Designing a minibinder against a Streptomyces UTRA domain-containing protein

Target sequence: MTQATLIVPPLYVQDIFGLDDGDQVVMREWHVGRGSQRRGLHVAWYPVQFAALVPDLLSSDRTKVKSLLPKIIEATGRKPTHGRDDMHGRDADAREANYLGLRVGSPILAGAHRYWDDQGVIEYGEWCLPYRHVIGYEYEL

Starting binder sequence: SLVDYLINKDFSAIGPDKAKVVRQIAKNNKELAYKIYEYVKKNLKDEKSKEFLKILKEQIDIVEKQ

Predicted starting complex, target first:
Amino acid sequence: MTQATLIVPPLYVQDIFGLDDGDQVVMREWHVGRGSQRRGLHVAWYPVQFAALVPDLLSSDRTKVKSLLPKIIEATGRKPTHGRDDMHGRDADAREANYLGLRVGSPILAGAHRYWDDQGVIEYGEWCLPYRHVIGYEYEL
Amino acid sequence: SLVDYLINKDFSAIGPDKAKVVRQIAKNNKELAYKIYEYVKKNLKDEKSKEFLKILKEQIDIVEKQ
Repeated sequence: MTQATLIVPPLYVQDIFGLDDGDQVVMREWHVGRGSQRRGLHVAWYPVQFAALVPDLLSSDRTKVKSLLPKIIEATGRKPTHGRDDMHGRDADAREANYLGLRVGSPILAGAHRYWDDQGVIEYGEWCLPYRHVIGYEYEL
Repeated sequence: SLVDYLINKDFSAIGPDKAKVVRQIAKNNKELAYKIYEYVKKNLKDEKSKEFLKILKEQIDIVEKQ
């Protein structure tokens, strides 16, 4: 299930995007899994003006999620020049446990990412996965 | 689209409203706000789109005076 909406963000997200009080962002929330197999909970936020140029930002079609950043770059001409990914283990809160089918306090792998250019943050996102998930990277040396 | 979303969204007194979103867009990108205004003006269908056009004009005018 995917939700896409305009929202006044939490204060820490307001700070990330450099917004005034009451300013809105696009928020997209989705989870990954089949039936009772819930494998991840994801949320992402975008500047509201990007939705005028990229209609998919307000689409609830979850098959579009992974193609959004390339579409934003193409439509706005704003290509991120910097990125940061943070990952950690922590205990699930009640909402996360409910979505993931875990007991509250179960260990989870959680992360956040942001991509930005000299004009500001283009995408900020957070995710969490059940503790048995493996995140692997493959690269050449 | 954002335009369709804003035309058709029924904002309550508790939630975000159309005027604030439009003002935010106009502050960030005045040319985009003008493009949205012209698009809605050329595509008027119903009372919701006419109402939104009034909001657009009001907020763009407010931003231009600042």

All structures and binding changes described here were computed, and none was measured.

1. The first mutant carried I36->M in the binder's third helix, where the isoleucine only grazed target A52. Predicted affinity was essentially unchanged, and the starting design remained the parent. Methionine made the same marginal contact, and elsewhere binder Y5 picked up a hydrogen bond to the backbone of target L6. Position 36 probably lay too far out for one hydrophobic side chain to offer much over the other.

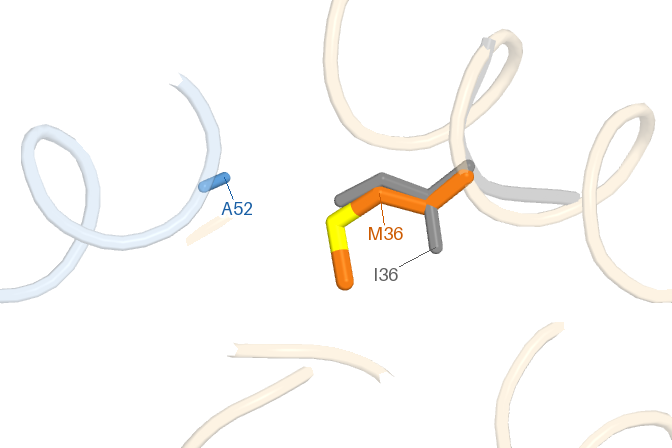
I36->M beside target A52, with the old side chain in gray, the new one in orange and target residues in blue. Here and below, any dashes link polar atoms that lie close in one sampled model; a bond that most other predictions lack is treated as absent in the text.

2. K27->R replaced a lysine in the second helix that just reached target D20. The modelled interface held about level, so the change was not kept. Arginine formed salt bridges with target D20 and D23, and binder Y5 again bonded to the target L6 backbone, but binder P16 lost its contact with target Q24. That loss may have offset the new bonds, and exposed salt bridges often add little because water already satisfies both charges.

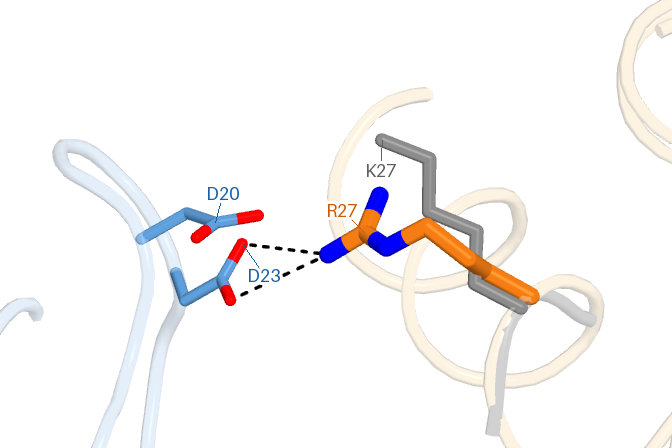
K27->R with target D20 and D23.

3. D17->F put an aromatic ring into the loop before the second helix, where the aspartate had lightly brushed target Q24. The result was a predicted loss, and the parent stayed. The binder could no longer be placed reliably, leaving no new contacts to interpret. A large, nonpolar ring may have been a poor match for this polar spot.

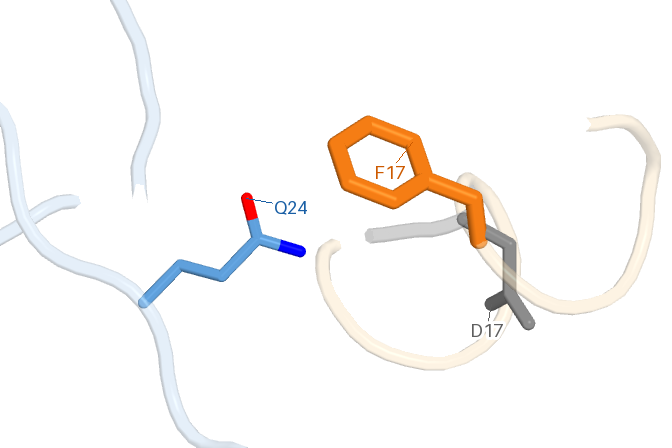
D17->F with target Q24.

4. V21->Y enlarged a second-helix residue that had rested against target L6 and Q24. Predicted affinity was lower, and the change was dropped. No dependable binding mode emerged. Valine already touched both a target strand and a target loop, so there was probably too little room for tyrosine.

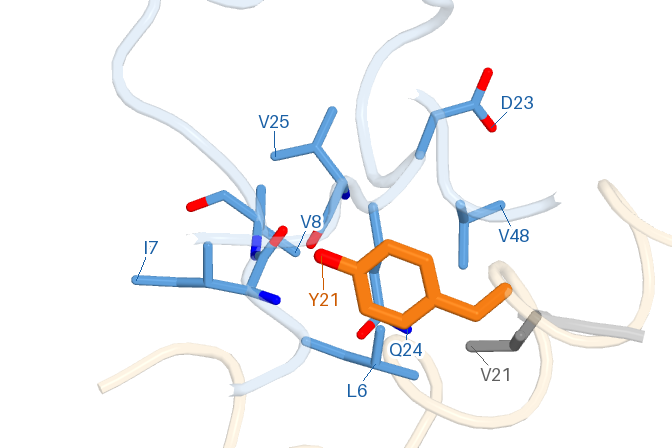
V21->Y laid onto the parent's pose, with target L6, I7, V8, D23, Q24, V25 and V48.

5. This mutant combined N28->I in the second helix with L32->F in the third. The asparagine had been in faint contact with target Q49, and the leucine had leaned on target A52. The modelled interface deteriorated, and neither change was retained. The binder's position became uncertain. More hydrophobic bulk may have crowded this target helix, though the loss could not be assigned to either change alone.

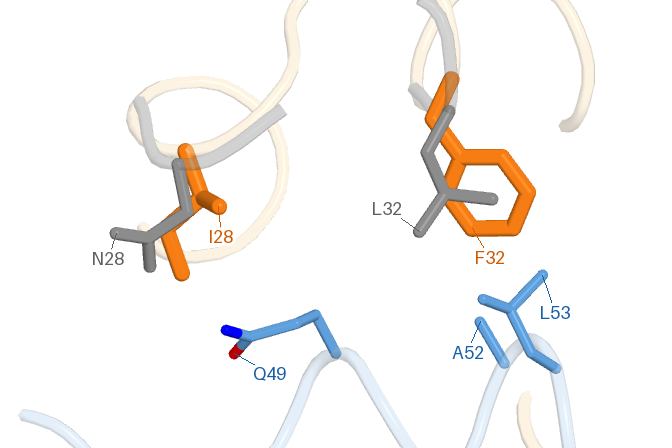
N28->I and L32->F with target Q49, A52 and L53.

6. P16->L exchanged a loop proline whose only partner was target Q24. This gave a predicted gain, and the mutant became the parent. Leucine kept the Q24 contact and extended to target L6 and I7. Around it, binder F11 settled against target L6, binder K20 met target G22, and the backbone of binder D17 hydrogen-bonded to target Q24. The longer side chain apparently reached a hydrophobic strand that proline could not, and removing the ring may also have let the loop seat more closely.

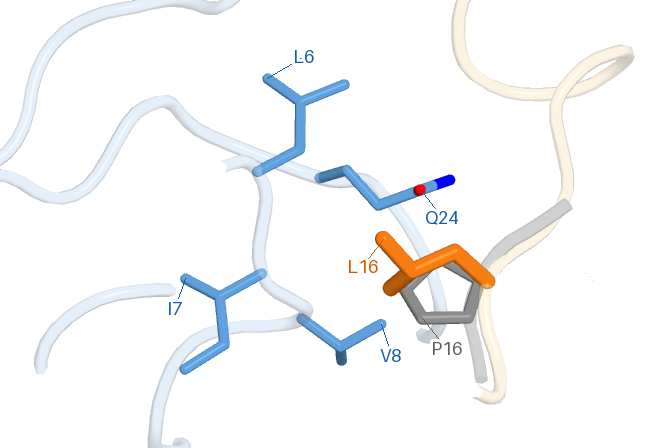
P16->L with target L6, I7, V8 and Q24.

7. D17->N removed the charge from the next loop residue, whose backbone was now bonded to target Q24. Predicted affinity was higher, and the change was carried forward in the new parent. Asparagine made the same backbone bond, so the contacts did not explain the gain. One possibility is less repulsion from the acidic target loop containing D20, D21 and D23. Since phenylalanine had also removed the charge, albeit in an earlier parent, staying small and polar probably mattered too.

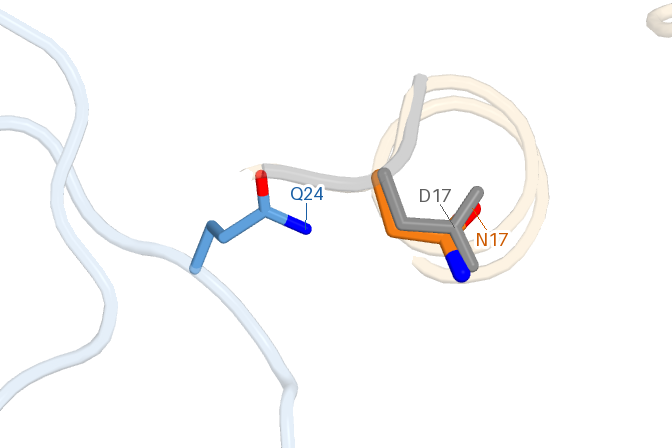
D17->N with target Q24.

8. L6->F altered a residue in the binder's first helix that had no consistent contact with the target. A large predicted loss followed, and the parent was kept. The mutant had no well-defined placement on the target. The effect was presumably indirect, with the ring perhaps disturbing the binder's own packing and shifting the helix that presented L2 and Y5.

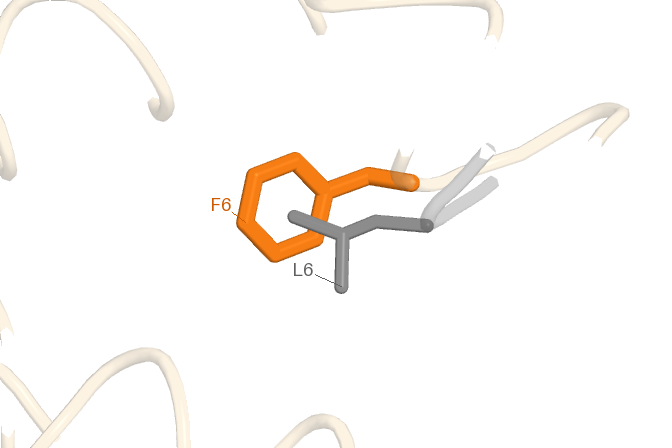
L6->F in the binder, laid onto the parent's pose, with no target residue close enough to draw.

9. A13->E introduced a charge in the binder loop, at an alanine with no lasting partner on the target. The modelled interface deteriorated, so alanine stayed. Glutamate found no partner either, and the only addition was a contact between binder Y5 and target L58, which did not account for the loss. Longer-range repulsion or a change in loop shape may have been responsible.

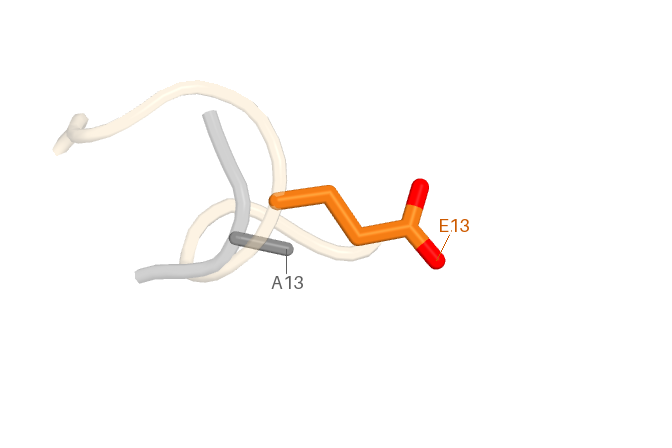
A13->E, with no target residue near enough to show.

10. V21->L added a single carbon to the valine, which in this parent sat against target Q24 and V48. Predicted affinity was much lower, and the change was discarded. As with tyrosine, the binder lacked a credible docking position. With both larger replacements doing worse, this looked like a tight site suited to valine's short, branched shape.

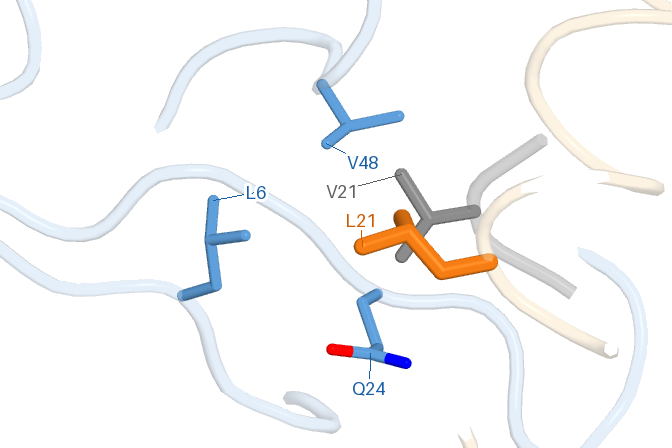
V21->L with target L6, Q24 and V48.

11. L2->A shortened a first-helix leucine that had covered target A51, A52 and L58. The modelled interface deteriorated sharply, and leucine was retained. The prediction no longer settled on a trustworthy complex. Alanine was probably too short to span this hydrophobic patch, which suggested that L2 was an anchor.

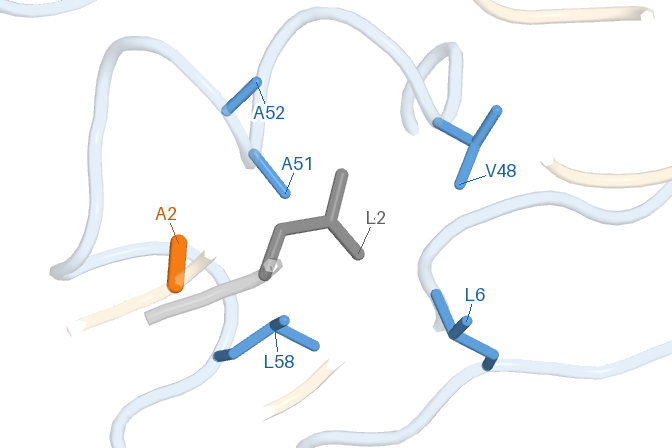
L2->A laid onto the parent's pose, with target L6, V48, A51, A52 and L58.

12. Y5->E replaced the first-helix tyrosine that hydrogen-bonded to target T5 and lay against target L6. This produced a large predicted loss, and the parent stood. The binding mode was again unresolved. Trading an aromatic ring for a charge beside hydrophobic residues could have been costly, at least with the rest of this parent unchanged.

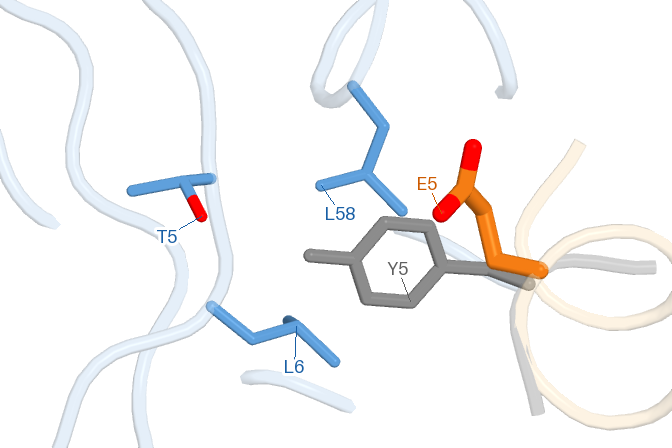
Y5->E with target T5, L6 and L58.

13. Y5->E was next paired with N28->A. In the parent, the tyrosine still engaged target T5 and L6, while the asparagine pressed against target Q49. Predicted affinity was much higher, and the double mutant became the parent. E5 only skimmed target L58, and A28 kept the Q49 contact. Comparison with the previous mutant showed that N28->A turned the result around when E5 was present, so tyrosine was not indispensable. Alanine may have stabilized the second helix or let it sit closer to Q49, although the contacts did not explain so large a swing. N28->A was never tested alone, leaving it unknown whether E5 helped or was merely tolerated.

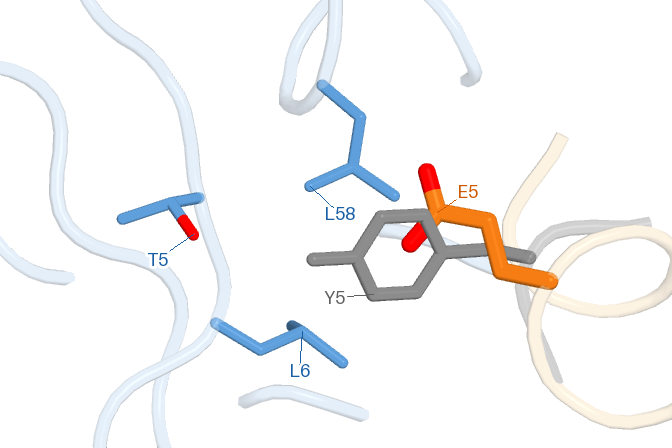
Y5->E, one of the two changes in this mutant, with target T5, L6 and L58.

14. L16->P and N17->D together restored the starting loop. Leucine had contacted target L6, I7 and Q24, and the asparagine backbone had bonded to Q24. The outcome was a large predicted loss, and the parent kept L16 and N17. Proline made no persistent contact, aspartate only grazed Q24, and binder F11 came away from target L6. The loop seemed to have loosened as a unit, though the two changes could not be separated here.

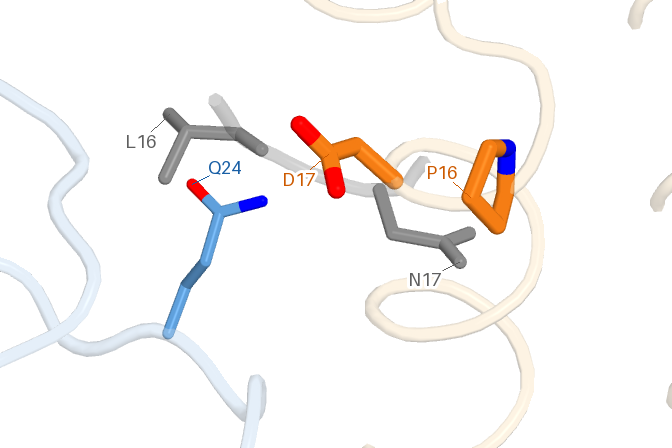
L16->P and N17->D with target Q24, the parent binder laid onto the mutant's pose.

15. L16->V shortened the loop leucine that bridged target L6, I7 and Q24, this time leaving N17 in place. Predicted affinity fell steeply, and the change was set aside. Valine still touched L6 and Q24 but missed I7. Proline had also failed to reach I7, so this position appeared to need leucine's length as well as its hydrophobicity.

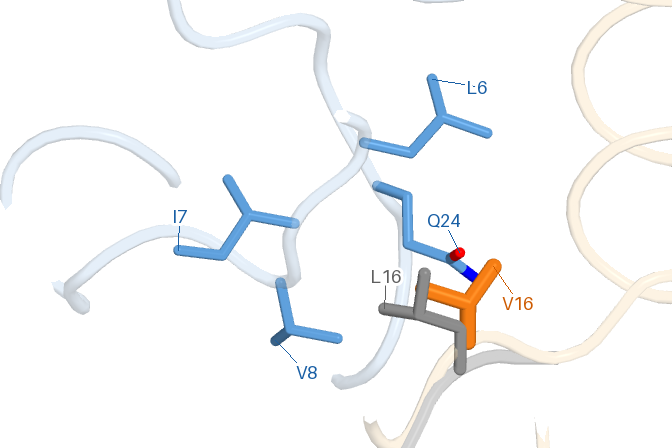
L16->V with target L6, I7, V8 and Q24.

16. G15->K added a long, charged side chain to a loop glycine that lay just within reach of target V8. The modelled interface deteriorated markedly, and glycine was kept. Lysine made no stable contact with the target. Glycine can adopt backbone angles that other residues disfavor, and it may have allowed the turn that positioned binder L16.

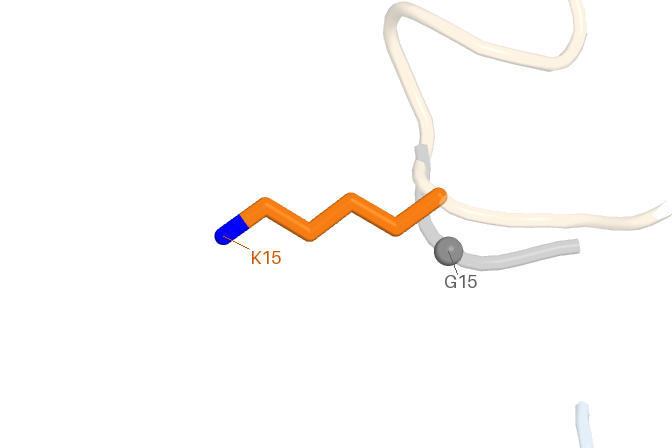
G15->K, with no target residue close enough to draw.

The best design overall was mutant 13, carrying Y5->E, P16->L, D17->N and N28->A. It had a confidently modelled interface and a large predicted gain over the starting design.

Final binder sequence: SLVDELINKDFSAIGLNKAKVVRQIAKANKELAYKIYEYVKKNLKDEKSKEFLKILKEQIDIVEKQ

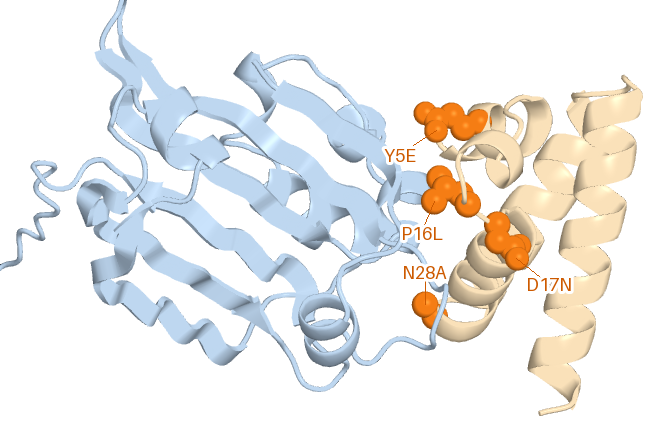
The final complex, with the target in pale blue, the binder in pale orange and the side chains that differ from the start as orange spheres.

The predictions favored two hydrophobic anchors on the binder: leucine at position 2, covering target L6, A51, A52 and L58, and leucine at 16, reaching target L6, I7 and Q24, with binder F11 also on target L6. Along the second helix they favored compact side chains, with valine at 21 against target Q24 and V48, and alanine at 28 against target Q49, at least alongside E5. In the loop, they preferred glycine at 15 and a small, neutral, polar residue at 17, whose backbone bonded to target Q24.

Other contacts completed the final model, though their individual contributions were not established. Binder Q24 lay against target D23, Q24 and V48 and bonded to the Q24 backbone, while binder I25 and L32 met target Q49 and L53, respectively. Binder K20 bonded to the backbone of target D21, and binder K27 paired with target D20, where arginine brought no predicted advantage.

The predictions argued against shortening either leucine anchor, enlarging V21, or adding bulk at 28 and 32 together. They also disfavored phenylalanine at 6 or 17, glutamate at 13, lysine at 15, and glutamate at 5 while N28 remained. Several of these positions made little or no contact with the target, so the residues that shape the binder appeared to need as much care as those at the interface.